# Side-chain swaps in a minibinder for SarZ

The starting design is a 78-residue minibinder with three helices, modelled against SarZ, a helix-turn-helix transcriptional regulator from Eubacteriales.

Target sequence: MSCEKVYYSDLFKKIANGQKAMLNHGVAQNDITYVQSLVLLFLNNMRCQFGSDHEVSQKDVEDYLLLKGSTVTRLLSRMEESELIQRVRSQKDCRSNYLVMTEKGESFVPVFYQVLDNVEQLMTDGFSQEEKETLMTLLQRVLKNIINAEITGSKIPISTKKQI

Starting binder: FPEFRDGISPGGSRRRLDRLAYLLAYYAMMILANFPDNPESREIARELAEMAEFLAERVPVSESTKKSAASARELLAQ

Predicted starting complex, target first:
Amino acid sequence: MSCEKVYYSDLFKKIANGQKAMLNHGVAQNDITYVQSLVLLFLNNMRCQFGSDHEVSQKDVEDYLLLKGSTVTRLLSRMEESELIQRVRSQKDCRSNYLVMTEKGESFVPVFYQVLDNVEQLMTDGFSQEEKETLMTLLQRVLKNIINAEITGSKIPISTKKQI
Amino acid sequence: FPEFRDGISPGGSRRRLDRLAYLLAYYAMMILANFPDNPESREIARELAEMAEFLAERVPVSESTKKSAASARELLAQ
């Protein structure tokens, strides 16, 4: 059994936790949480990509955040109470609603982008441009490999061979 | 992938694959939007988009998933 070996999975977890903490700190001054900021960013991105006629549902938010419907229902209700979003009756299905940012919600999007930029700069401080591009590409490859293994039904291998 | 494996039951498998198709399409679109001229990123995004379309032919997927996959395909054609 190996001691003191650092696994990528442990590093990813620690990096993700640290990044989340920095992002939460950066948005707290605006009386908004990191997760609420992600919803606003998602709504903004969908509007930018598909126009204001595209109706974003709670299901879309659940898929984006990877959260249960009950958790997202509570999150969105709190965002409505904070006047960041509104539920609007669908023009395509009058029995359903879709999500729209308020003017207040829209005004926060540039604030969250600034927080993201600051955190990204801190995380890559001292990196050359080439190092930043390499890191991004390598992370995309890791993402692809994990997804490919899931799609092909490949099991996580248990190897007896040592890796260099 | 415990969360993926635990969701494989009859109803769970469709939900898991629907969600996976969503993430594939969304990330393919976002990679191309942010790195349109990087050849390796474009190839990764192409593979993600093809996987999303493969899944979309086999399970019901959201309109957002369909639009994201279509957007990625259009960006790849540029």

The binder's first helix spans the site, placing aromatic rings against target F42 and Y64 and charged side chains beside target K59 and D63. Its second helix follows a target helix from T137 to I151, while its third reaches target F50, H54 and D60.

The structures and binding effects described here may be plausible, but all are computed and none is measured. Each mutant makes one swap in the binder and is compared with the best design so far.

## Y22→F

Binder Y22, in helix 1, rests against target F42, D63 and Y64. What happens when it loses its hydroxyl?

The mutant is predicted to bind far more tightly, and F22 is carried forward. The ring keeps the same neighbors, but the binder shifts: its M30 meets target N45 and its E63 meets target H54. Meanwhile, binder L23 leaves target L66, and binder K67 loses a hydrogen bond to target H54 while moving away from the like charge of target K92. The hydroxyl may have been costly to bury without a good partner.

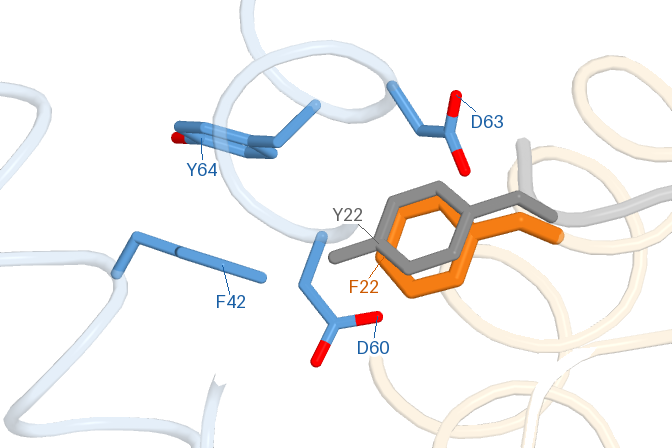
Y22→F beside target F42, D60, D63 and Y64, with the old side chain gray, the new one orange and target residues blue. These views use one predicted model apiece and draw its polar contacts as dashes; a bond that most other predictions lack is treated as absent in the text.

## S9→G

Binder S9 lies in the loop before helix 1 and has no lasting contact with SarZ. Does a more flexible glycine matter here?

Predicted affinity is about the same, so serine stays. Glycine finds no steady partner either. Binder F1 settles against target I146, and binder F4 against target L66 and E150, without apparent benefit.

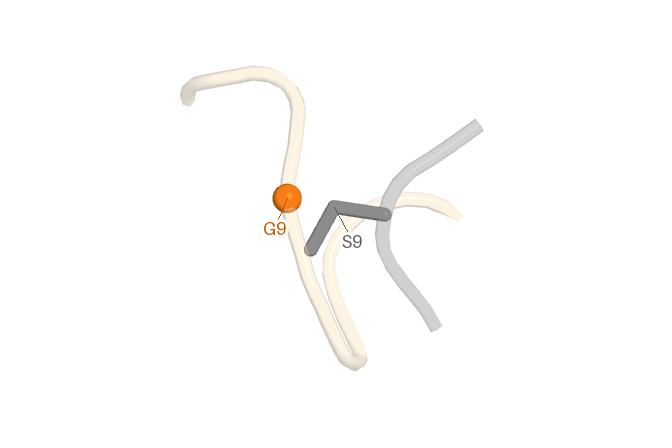
S9→G, with the old binder overlaid on the new pose and no target residue near enough to draw.

## F1→Y

F1, at the tip of the binder's opening loop, has no consistent hold on the target. What does adding a hydroxyl do?

The calculation has no real preference, and F1 remains. Tyrosine is equally unattached, which probably leaves its hydroxyl little to contribute.

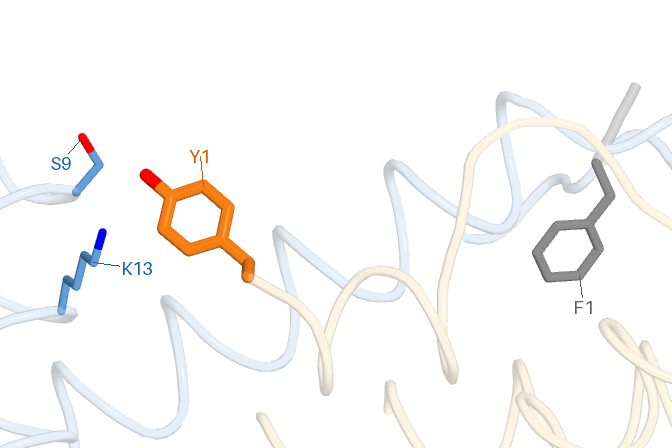
F1→Y near target S9 and K13, with the old binder overlaid on the new pose.

## M30→N

In helix 1, binder M30 leans on target N45. How does a shorter, polar asparagine fare?

This swap is predicted to destabilize the complex and is dropped. N30 makes no steady contact, and the pose shifts, bringing binder K67 near the positive target K92. Methionine's reach seems to suit this spot, even though its neighbor is polar.

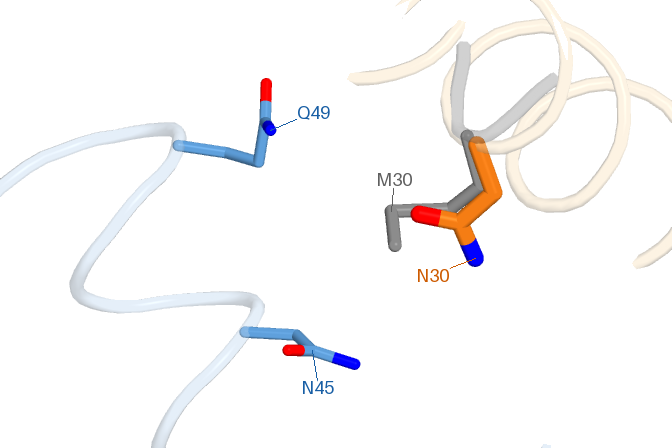
M30→N with target N45 and Q49.

## S64→A

Binder S64, in helix 3, hydrogen-bonds to target H54 and D60. What follows if alanine takes its place?

Predicted affinity is lower, so S64 is retained. Alanine only grazes target M46, H54 and D60, and has no hydroxyl to bond with. Other contacts rearrange, including the loss of binder R19's bond to the backbone of target E62, but serine's missing hydrogen bonds are the simplest explanation.

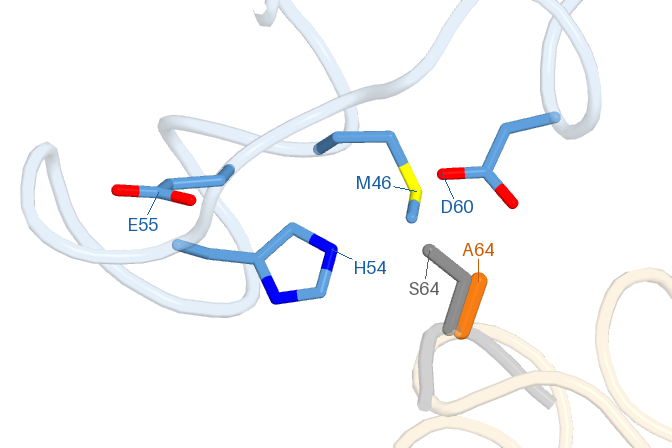
S64→A among target M46, H54, E55 and D60.

## S64→Y

Tyrosine carries a hydroxyl on a large ring. How does it compare with binder S64 and its bonds to target H54 and D60?

It is strongly disfavored by the calculation, and serine stays. The ring lies against target M46 and F50, but serine's hydrogen bonds are gone. The binder also moves, and its Y26 loses contact with target N45 and M46. Taken with alanine, this suggests that losing the bonds is costly and that bulk adds to the cost.

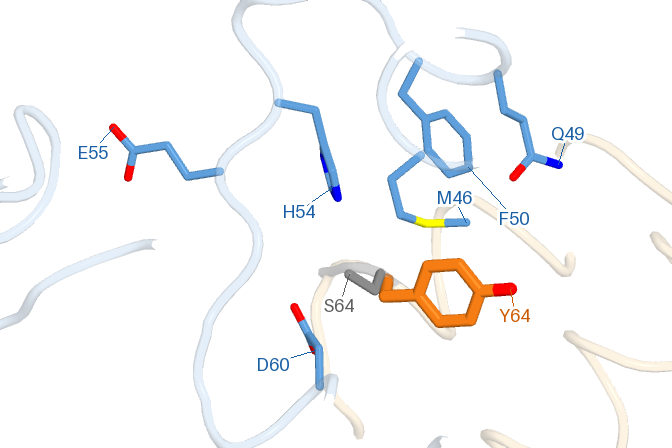
S64→Y among target M46, Q49, F50, H54, E55 and D60.

## G12→V

G12 sits in the binder's opening loop without a regular target partner. What does a branched valine change?

The swap is predicted to stabilize the complex, and V12 joins the best design so far. Valine itself just brushes target E150 and I151. However, binder S9 gains a backbone-to-backbone hydrogen bond with target I151, and binder S71 meets target F50. Valine allows fewer backbone shapes than glycine, so it may steady the loop in a useful position.

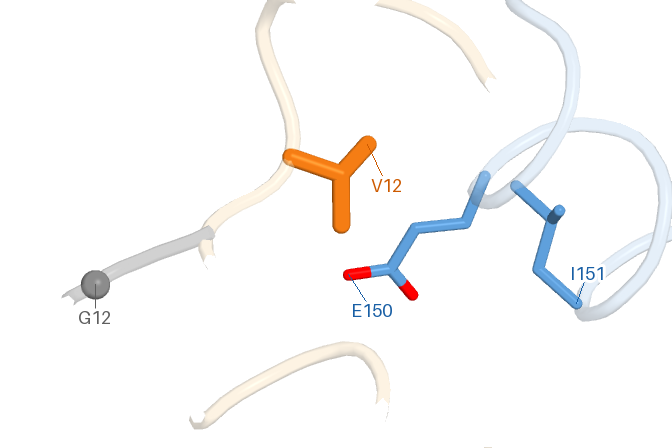
G12→V near target E150 and I151, with the old binder overlaid on the new pose.

## L24→A

Binder L24, in helix 1, presses against target I147. What is the effect of trimming it to alanine?

Predicted affinity is higher, and A24 is kept. Alanine scarcely reaches target I147, but binder M51 in helix 2 gains contact with target K144 and I151. A smaller side chain may let the neighboring helix settle closer to SarZ.

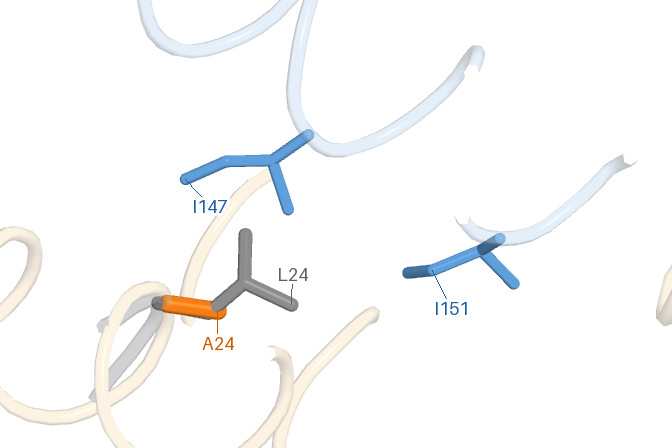
L24→A with target I147 and I151.

## K67→R

Binder K67 extends from helix 3 to lie along target F50 and H54. Does arginine, with its broader charged tip, behave differently?

Modelled binding is essentially unchanged, so lysine remains. Arginine keeps those contacts and adds a hydrogen bond to target H54. That bond may do little more than replace one with water.

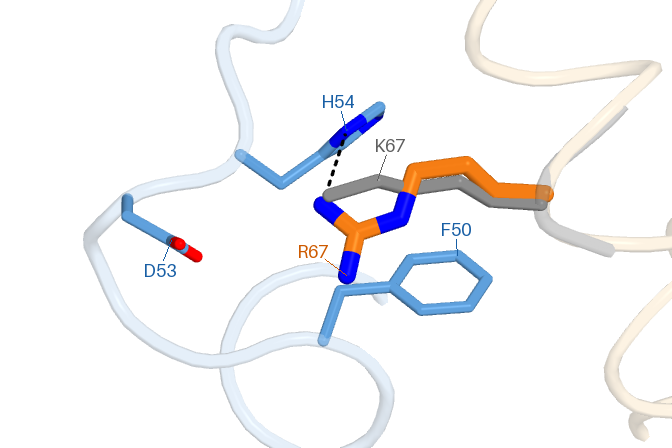
K67→R beside target F50, D53 and H54.

## L55→W

In helix 2, binder L55 touches target I151. What happens with a much larger tryptophan?

The mutant is predicted to bind more weakly and is set aside. Tryptophan still touches target I151, but binder S9 loses its backbone bond to that residue and its contact with target T152. Binder M51 also parts from target K144. The ring probably crowds the area where the loop docks.

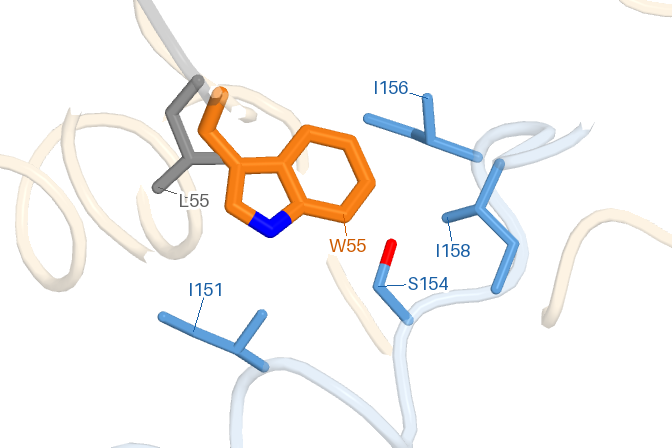
L55→W among target I151, S154, I156 and I158.

## D18→R

Binder D18, in helix 1, forms a salt bridge with target K59 while sitting near the negative target D63. What does reversing its charge do?

The calculation rates the two designs about equally, and D18 stays. Arginine bridges to target D63 but faces the positive K59, apparently trading one mix of attraction and repulsion for another. Binder R15 loses its bridges to target E62 and D63, while binder P2 and F4 gain backbone bonds to target N148.

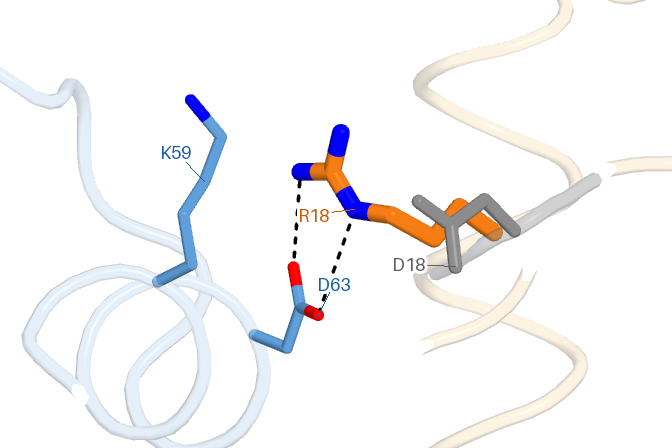
D18→R with target K59 and D63.

## K67→I

Binder K67 brings a positive charge to its contact with target F50 and H54. How does an uncharged isoleucine compare?

Predicted affinity hardly moves, and the swap is not adopted. Isoleucine rests on the same target residues. Since lysine, arginine and isoleucine fare alike, packing seems more relevant here than charge.

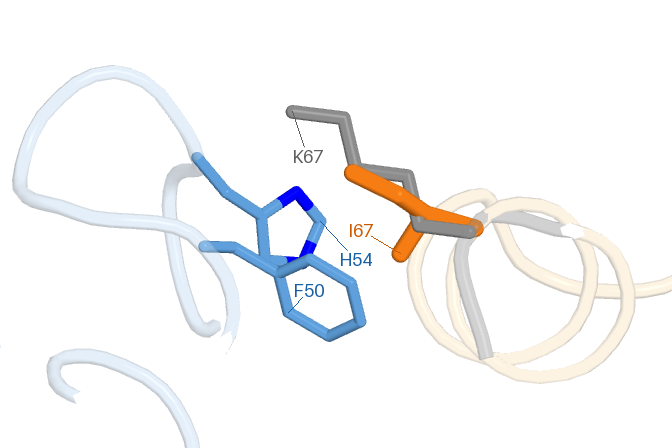
K67→I beside target F50 and H54.

## Y26→L

Binder Y26, in helix 1, nestles among target F42, M46 and Y64 and hydrogen-bonds to target N45. What if leucine occupies this space?

Leucine is disfavored by the calculation, so Y26 remains. It reaches target M46 and Y64 but gives up F42 and the bond to N45. Nearby, binder F22 exchanges target Y64 for D60, and binder R19 loses its bonds to the backbone of target E62 and L67. Leucine appears to replace only part of what tyrosine supplies.

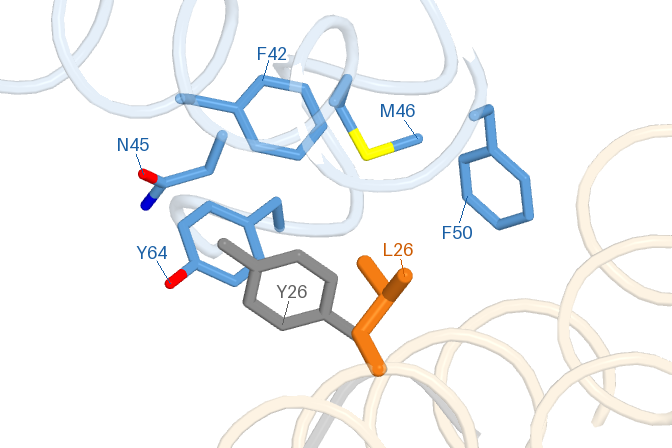
Y26→L among target F42, N45, M46, F50 and Y64.

## Y26→S

Binder Y26 offers a ring to target F42, M46 and Y64 and a hydrogen bond to target N45. How does serine, a hydroxyl without the ring, perform?

Predicted affinity is far lower, and tyrosine is retained. Serine holds no steady target contact. Binder R19 again loses its bonds to the target backbone, and binder D18 loses its bridge to target K59. The decline from tyrosine through leucine to serine suggests that this space needs filling, and that a hydroxyl helps only if it can reach a partner.

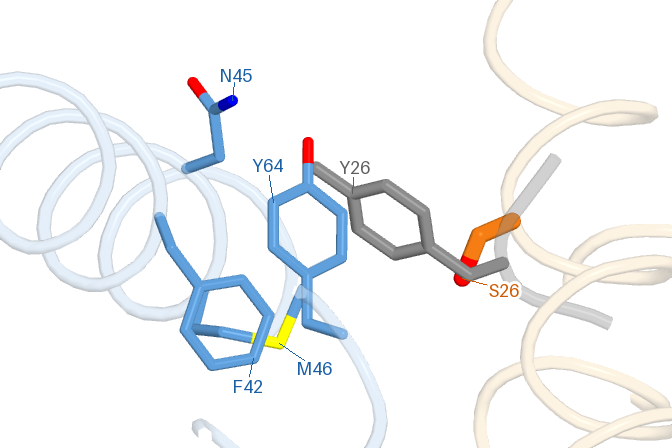
Y26→S with target F42, N45, M46 and Y64.

## I8→M

I8, in the binder's opening loop, only skims target I151. Does a longer, unbranched methionine make a difference?

The mutant is predicted to bind about as well, and I8 stays. Methionine finds no lasting partner, and binder S9 lets go of target I151 and T152. The contacts do not explain why this loss goes unpenalized, so the S9 backbone bond alone may not account for the results at binder positions 12 and 55.

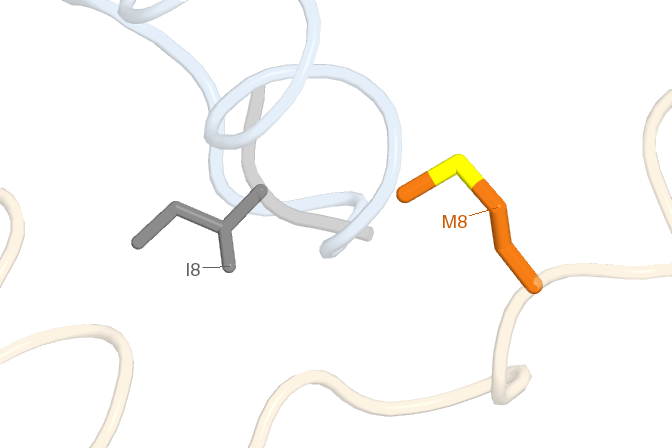
I8→M, with the old binder overlaid on the new pose and no target residue close enough to show.

## D18→S

Binder D18 is attracted by target K59 and repelled by target D63. What happens when serine removes its charge?

The predicted stability of the complex is much the same, leaving D18 in place. Serine has no steady target contact, while binder P2 and F4 gain backbone bonds to target N148. As with arginine, the result fits a position where opposing charge effects roughly cancel.

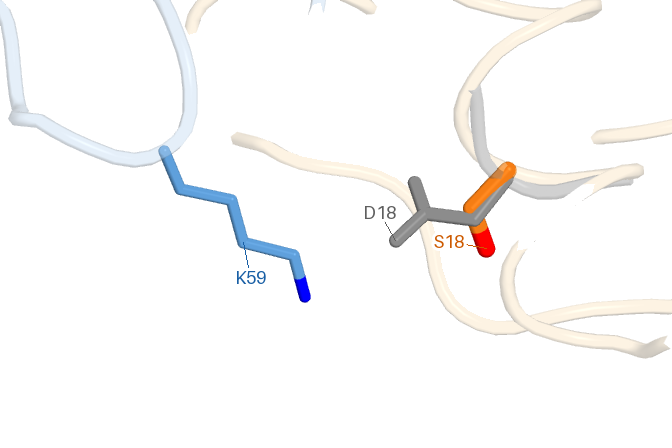
D18→S near target K59.

## I31→Y

Late in helix 1, binder I31 sits against target Q140. How does an aromatic side chain fare here?

The calculation is indifferent, so isoleucine is kept. Tyrosine rests on the same glutamine without gaining another partner, which suggests there is spare room but little reward for filling it.

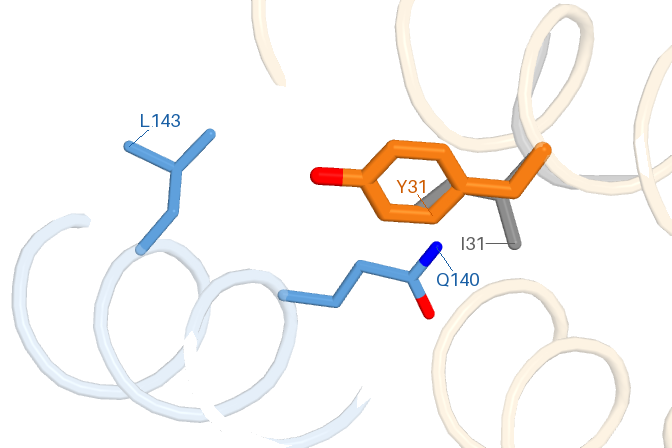
I31→Y with target Q140 and L143.

## I44→D

Binder I44, in helix 2, lies against target Q140, R141 and K144. What does a negative aspartate do beside the arginine and lysine?

Predicted affinity stays about level, and I44 is retained. Aspartate loses target Q140 but touches R141 and K144 and forms salt bridges with them. These may just repay the lost packing and the cost of drawing charged groups out of water.

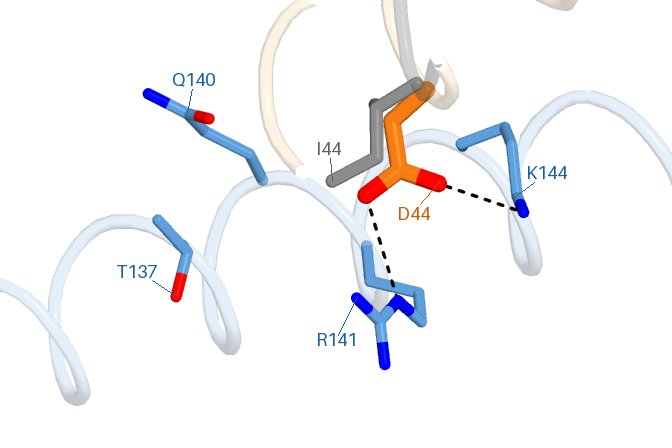
I44→D among target T137, Q140, R141 and K144.

## Y22→F + G12→V + L24→A

The best design overall combines these three swaps. It is predicted to bind far more tightly than the starting design, and its interface is modelled with confidence.

Final binder: FPEFRDGISPGVSRRRLDRLAFLAAYYAMMILANFPDNPESREIARELAEMAEFLAERVPVSESTKKSAASARELLAQ

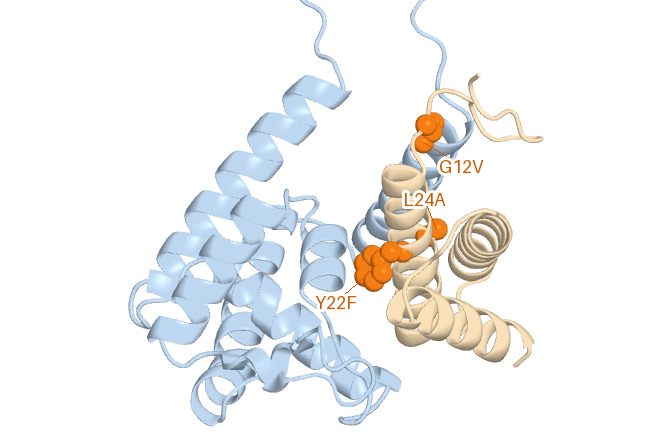
The whole final complex, with SarZ pale blue, the binder pale orange and the side chains changed by Y22→F + G12→V + L24→A as orange spheres.

## What SarZ wants from a binder

The predictions favor an aromatic center on binder helix 1. Phenylalanine at 22 sits against target F42, D63 and Y64, while tyrosine at 26 fills the space by target F42, M46 and Y64 and bonds to N45. Binder position 30 prefers methionine's reach to a short asparagine. On helix 3, position 64 calls for a small serine that can hydrogen-bond to target H54 and D60.

Around target I147 and I151, fit appears to count for more than size: the calculation prefers alanine at binder position 24, leucine at 55 and valine at 12. Binder positions 18, 31, 44 and 67 tolerate the alternatives tried, as do loop positions 1, 8 and 9, and new salt bridges or hydrogen bonds from these positions bring no clear predicted gain.

The changes to avoid, according to the predictions, are shrinking binder Y26 or M30, putting a hydroxyl on F22, taking one from S64, and adding bulk at binder positions 24, 55 or 64.